The target was the small subunit of exodeoxyribonuclease 7 from Eubacteriales, part of an enzyme that degrades single-stranded DNA. The site was mostly helical, with a row of acidic side chains leading to a hydrophobic patch, and took in the N-terminal loop. The binder was an antibody Fv.

Target sequence: MNKKLTFEQADAKLDEVVAKLENSQLPLKESVDCYTEACELLAFCMQELSESKGKIEDINTKLNNICNTDGDE

Starting design: VH: QITLKESGPTLVKPTQTLTLTCTFSGFSLSTSSVGVSWIRQPPGKALEWLASIWSDDSKGNNPSLKSRLTVTKDTSKNQVVLTMTNMDPVDTATYYCARARLFGGDTPTFRVWGQGTLVTVSS VL: DIQMTQSPSSLSTSVGDRVTITCRASQGDDYLVAWYQQKPGKAPKLLIYATSLLRSGVASRFSGSGSGTDFTFTISSLQPEDVATYFCQQGDKYTATFGQGTKLEIK

All structures and binding effects here were predicted by a model, and experiments might disagree. Heavy and light chain residues carry the prefixes H: and L:, target residues carry none, and numbering is sequential along each chain. Each variant was made from, and compared with, the best design so far, called the template.

At the start, H:Arg99 and H:Arg101 in CDR-H3 formed salt bridges with Asp33, and H:Arg111 with Glu40. H:Phe103, L:Leu32 and L:Leu53 gathered around Phe44, while CDR-L1 held Asn2 and Lys4.

## Variant 1: L:Y49W

The framework residue L:Tyr49 rested against Glu40. Tryptophan in its place ranked worse, and the complex could not be modelled reliably. The larger ring may not have fitted there.

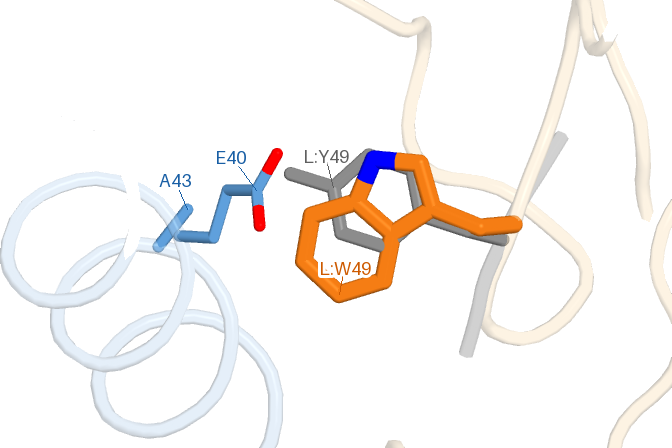
L:Y49W near Glu40 and Ala43, with the old side chain gray, the new one orange and target residues blue. The close-ups each come from a single predicted structure, whose polar contacts are dashed; the text counts only contacts that most of the models share.

## Variant 2: H:S32K/L:L53M

H:Ser32 in CDR-H1 only grazed Asp33, whereas L:Leu53 in CDR-L2 lay against Ala43, Phe44 and Gln47. The pair of swaps was predicted to weaken binding. No convincing pose emerged. Flexible methionine perhaps filled the patch less well than leucine, but the lysine could equally have been responsible.

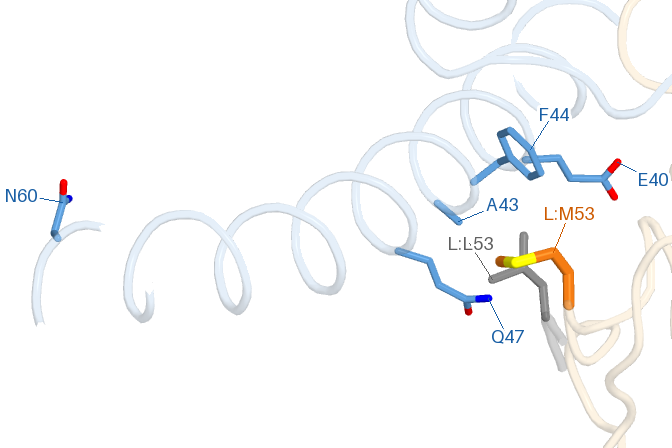
L:L53M beside Ala43, Phe44 and Gln47.

## Variant 3: H:T31N/H:R101K/H:F103L/L:L53H

H:Thr31 hydrogen-bonded to Glu30, and H:Arg101 held both the side chain and backbone of Asp33. H:Phe103 covered Leu5, Glu40 and Phe44, sharing the last with L:Leu53. This variant ranked lower, and its placement on the target was uncertain. It probably disturbed both the acidic and hydrophobic parts of the interface, although no single swap could be blamed.

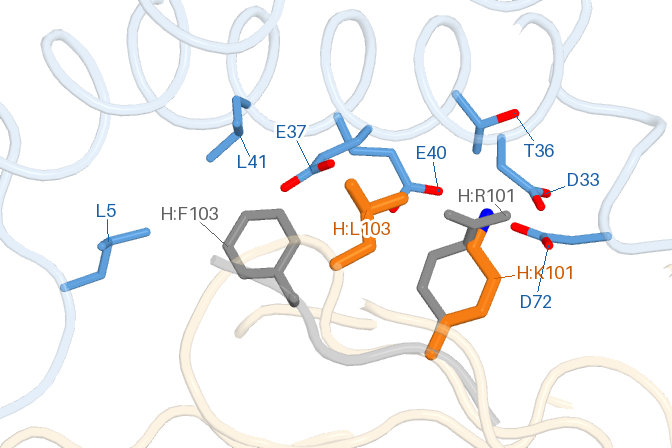
H:F103L and H:R101K laid onto the template's pose, near Leu5, Asp33 and Glu40.

## Variant 4: H:V34S

H:Val34 in CDR-H1 made only glancing contact with Asp33. Swapping it for serine left the ranking essentially unchanged, and valine was kept. Serine touched Asp33 just as lightly, suggesting that little depended on this side chain.

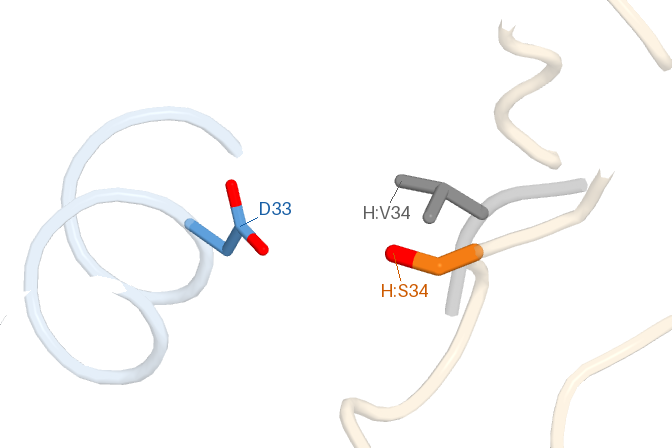
H:V34S next to Asp33.

## Variant 5: H:S32Q/L:Y31H

H:Ser32 sat at the fringe of Asp33, while L:Tyr31 in CDR-L1 lay against Asn2 and hydrogen-bonded to it. Together the swaps were predicted to impair binding. Without a dependable pose the cause stayed open, though the shorter histidine may have lost tyrosine's hold on the N-terminal loop.

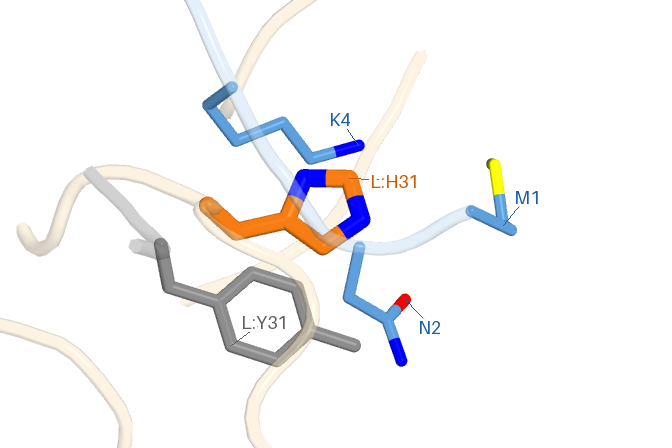
L:Y31H laid onto the template's pose, with Met1, Asn2 and Lys4.

## Variant 6: H:F27D/H:R111I/L:S52W/L:L53Y

H:Phe27 brushed Lys29, H:Arg111 paired with Glu40, L:Ser52 hydrogen-bonded to Gln47, and L:Leu53 occupied the hydrophobic patch. The combination ranked worse and gave no well-defined complex. Removing a positive charge and crowding two aromatic rings into CDR-L2 were both plausible causes.

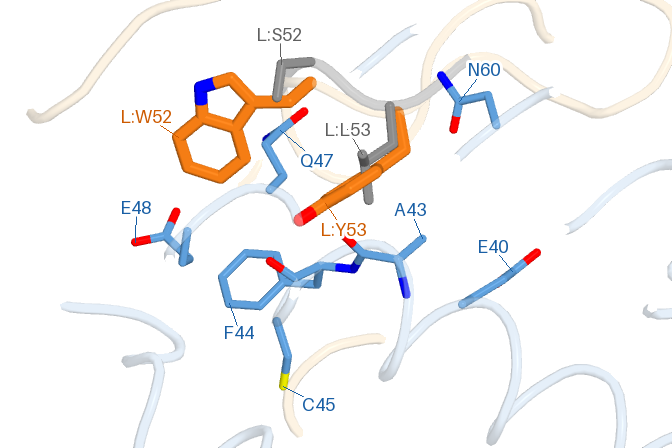
L:L53Y and L:S52W superposed on the template's pose, around Ala43, Phe44 and Gln47.

## Variant 7: H:T31Y

H:Thr31 in CDR-H1 leaned on Glu30 and hydrogen-bonded to it. Tyrosine was predicted to strengthen binding, and this variant became the template. The ring gave up that hydrogen bond but spanned Glu30 and Asp33. Elsewhere, L:Ala50 met Phe44, and H:Arg101 lost its bond to the Asp33 backbone. Broader coverage of the helix apparently outweighed the lost polar contacts.

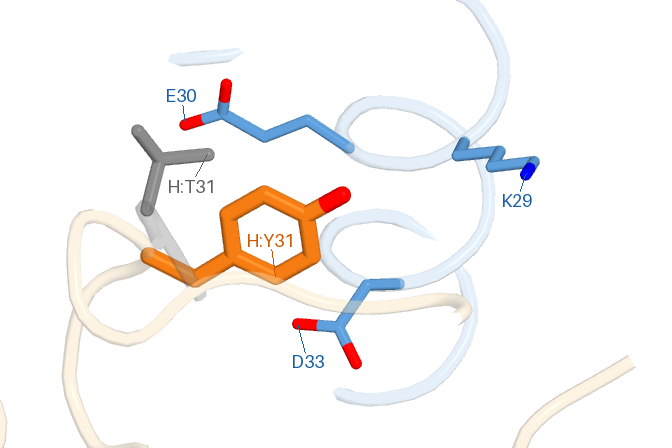
H:T31Y beside Lys29, Glu30 and Asp33.

## Variant 8: H:Y31T/H:S32D/H:S33G/L:A96S

H:Tyr31 covered Glu30 and Asp33. H:Ser32 skimmed Lys20 and Glu37, H:Ser33 skimmed Lys13 and Glu37, and L:Ala96 had no lasting target contact. The variant ranked lower. H:Thr31 recovered its bond to Glu30 and H:Asp32 formed salt bridges with Lys13 and Lys20, while H:Gly33 and L:Ser96 did not engage the target. Exposed salt bridges often contribute little, and these may not have offset the missing ring or a loop loosened by glycine.

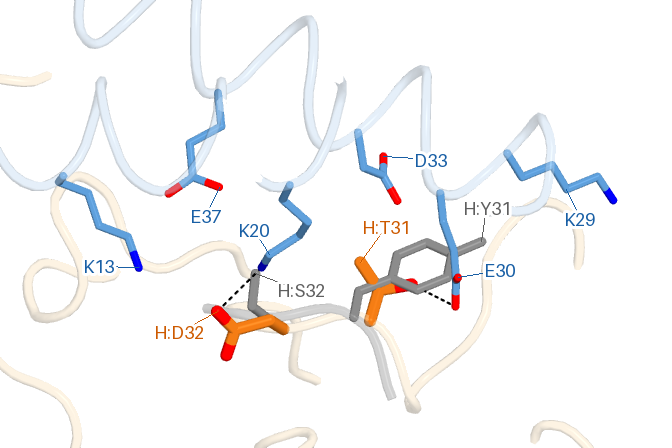
H:Y31T and H:S32D with Lys13, Lys20, Glu30 and Asp33.

## Variant 9: H:S30R/H:R99K

H:Ser30 in CDR-H1 scarcely reached Glu30, and H:Arg99 paired with Asp33. The variant ranked about level with the template and was not carried forward. In a shifted pose, H:Arg30 lay against Glu30 and H:Lys99 kept the salt bridge. H:Tyr31 added contact with Cys34 and a hydrogen bond to Glu37, but light chain contacts with Phe44 and Asn2 were lost, perhaps cancelling the gains.

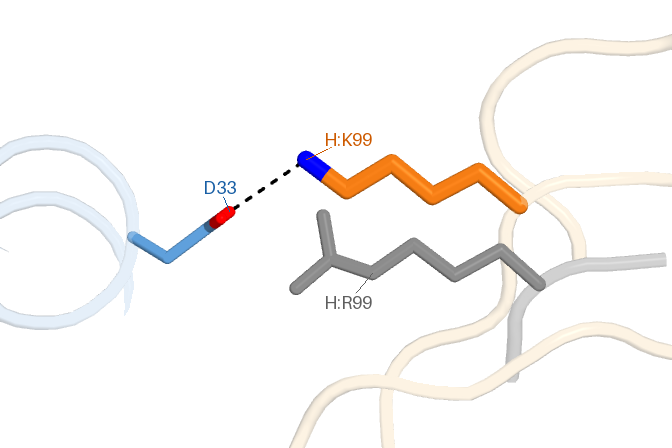
H:R99K opposite Asp33.

## Variant 10: H:Y31S

This swap removed the ring that lay over Glu30 and Asp33. Binding was predicted to weaken. Serine hydrogen-bonded to Asp33 and CDR-H3 picked up contacts, but position 31 no longer covered Glu30, and L:Ala50 and L:Asp92 let go of Phe44 and Asn2. As with threonine, a small hydroxyl side chain seemed a poor substitute for an aromatic surface.

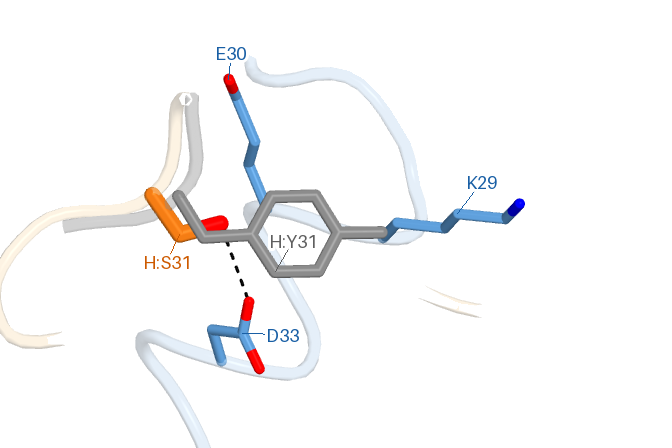
H:Y31S near Glu30 and Asp33, with the template laid onto the new pose.

## Variant 11: H:S30H/H:R99K

Histidine replaced H:Ser30 at the edge of Glu30, and lysine replaced H:Arg99, a partner of Asp33. Predicted binding hardly changed, so the template stayed. H:His30 settled against Glu30, lysine preserved the salt bridge, and H:Tyr31 again reached Cys34 and Glu37. Light chain contacts with Asn2, Lys4 and Phe44 fell away, suggesting another even trade between the chains.

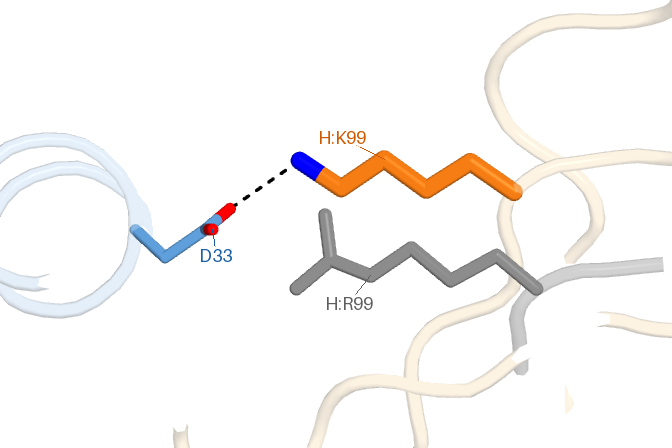
H:R99K and the target's Asp33.

## Variant 12: H:S30R/H:R99K/H:G104A/H:D106N

The swaps of variant 9 returned with two more in CDR-H3, where H:Gly104 lightly touched Leu5, Lys13 and Leu41, and H:Asp106 grazed Lys3. This set ranked higher and became the template.

H:Ala104 packed against Leu5, while H:Arg30 and H:Asn106 stayed marginal. H:Lys99 bridged both Asp33 and Asp72 in the C-terminal tail, which H:Ile2 also met. H:Tyr31 gained Cys34 and Glu37, and L:Ala50 left Phe44. Since the first two swaps had been neutral alone, the added pair probably made the difference, through the new methyl group, the removal of a negative charge near an acidic target, or both.

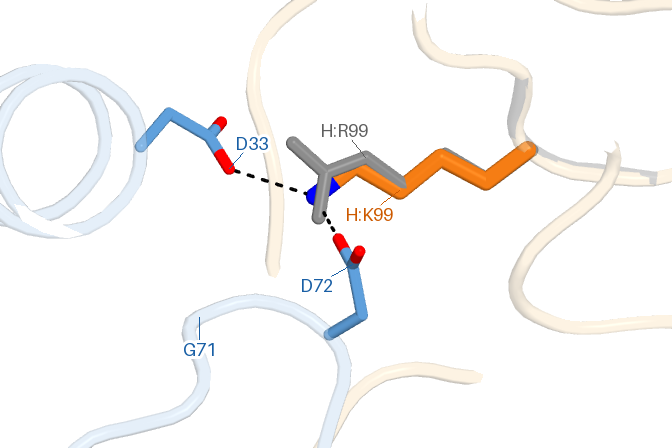
H:R99K with Asp33, Gly71 and Asp72, the previous template laid onto the new pose.

## Variant 13: H:P108A/L:A96S

Neither H:Pro108 in CDR-H3 nor L:Ala96 in CDR-L3 made persistent contact with the target. The swaps were predicted to improve binding, and both entered the template. The new residues also stayed off the target, so direct contacts did not explain the result. Elsewhere, H:Arg30 met Glu30, H:Thr107 met Asn2 and L:Asp30 made a backbone hydrogen bond with Lys4, while some packing on Lys4, Leu5 and Asp72 was lost. The loops may have settled differently.

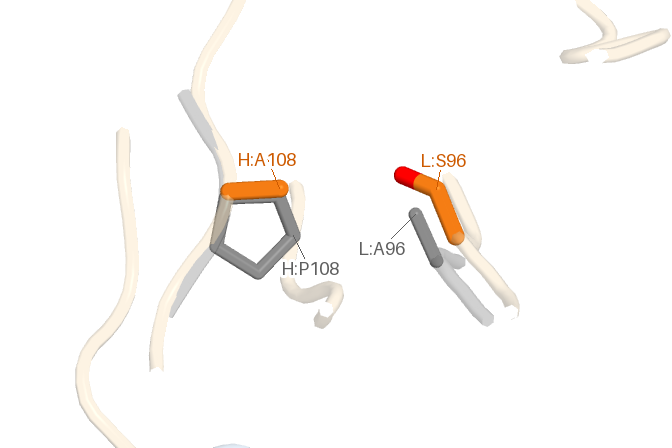
H:P108A and L:A96S, with no target residue near enough to draw.

## Variant 14: H:Y31T/L:G91S

By now H:Tyr31 covered Glu30, Asp33, Cys34 and Glu37, hydrogen-bonding to the last, while L:Gly91 in CDR-L3 just brushed Asn2. The variant ranked worse. Threonine kept only Asp33, and L:Ser91 found no stable partner. H:Arg30 and H:Thr107 lost their holds on Glu30 and Asn2, although new bonds formed to Lys3 and Lys4. Given the earlier single swaps at H:31, the missing ring was the likelier cause.

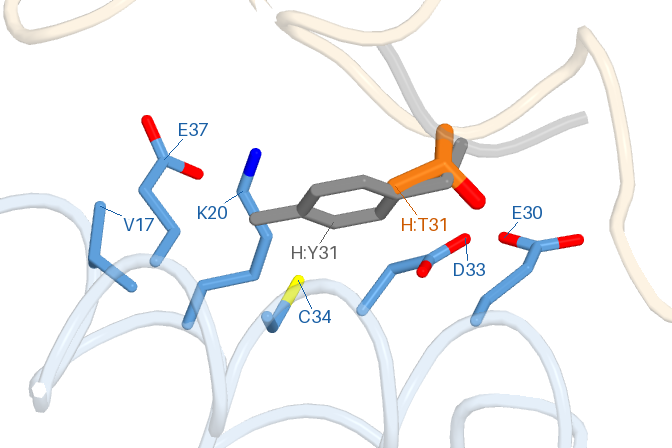
H:Y31T among Glu30, Asp33, Cys34 and Glu37.

## Variant 15: H:Y31L/H:R101S/L:L53F/L:D92R

H:Tyr31 lay along the acidic helix, H:Arg101 bridged Asp33 and Asp72, L:Leu53 sat on the Phe44 patch, and L:Asp92 touched Met1 and Asn2. Replacing all four ranked far lower, with no trustworthy pose to inspect. The large drop probably reflected disruption across several parts of the interface at once.

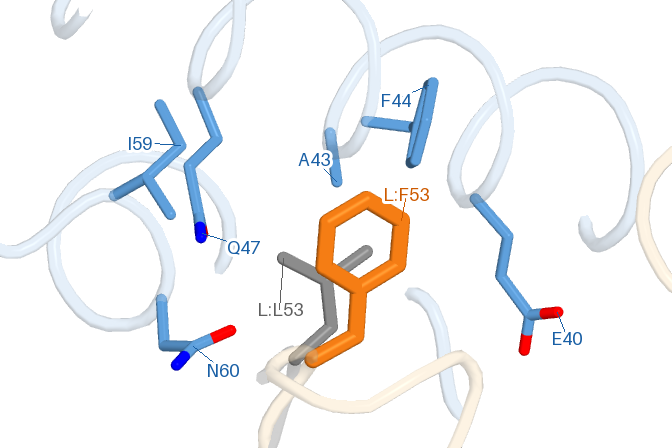
L:L53F laid onto the template's pose, facing Ala43, Phe44 and Gln47.

## The best design

Variant 13 was the best overall, carrying H:S30R/H:T31Y/H:R99K/H:G104A/H:D106N/H:P108A/L:A96S. It ranked far better than the start, and its interface was predicted with moderate confidence.

Final design: VH: QITLKESGPTLVKPTQTLTLTCTFSGFSLRYSSVGVSWIRQPPGKALEWLASIWSDDSKGNNPSLKSRLTVTKDTSKNQVVLTMTNMDPVDTATYYCAKARLFAGNTATFRVWGQGTLVTVSS VL: DIQMTQSPSSLSTSVGDRVTITCRASQGDDYLVAWYQQKPGKAPKLLIYATSLLRSGVASRFSGSGSGTDFTFTISSLQPEDVATYFCQQGDKYTSTFGQGTKLEIK

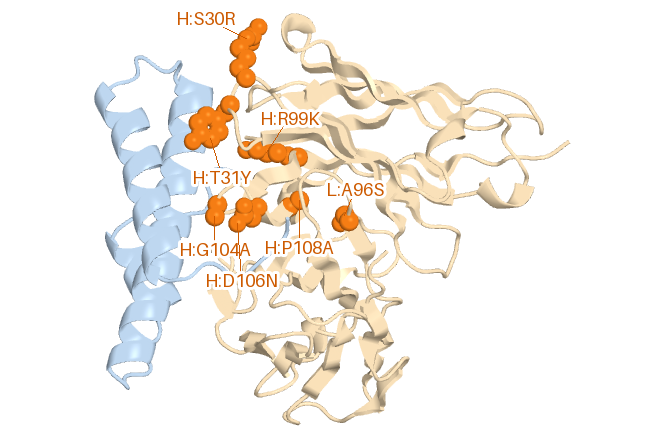
The whole final complex, with the target pale blue, the binder pale orange and side chains that differ from the start as orange spheres.

## What this target wants

The predictions favored positive charge facing the acidic helix and tail: lysine or arginine at H:99 and arginine at H:101 for Asp33, and arginine at H:111 for Glu40, with all three reaching Asp72 in the best design. The clearest preference was for tyrosine at H:31, whose ring covered the helix from Glu30 to Glu37.

On the hydrophobic patch, the favored design kept H:Phe103 and L:Leu53 against Phe44 and set H:Ala104 on Leu5. Around them, L:Tyr49 met Glu40, L:Ser52 bonded to Gln47, and L:Tyr31, L:Asp92 and H:Thr107 held Asn2.

The predictions argued against serine or threonine at H:31 and tryptophan at L:49. Every variant that replaced L:Leu53, L:Tyr31, H:Arg101, H:Phe103 or H:Arg111 also ranked lower, though always alongside other swaps, so the case for preserving each of these was less direct.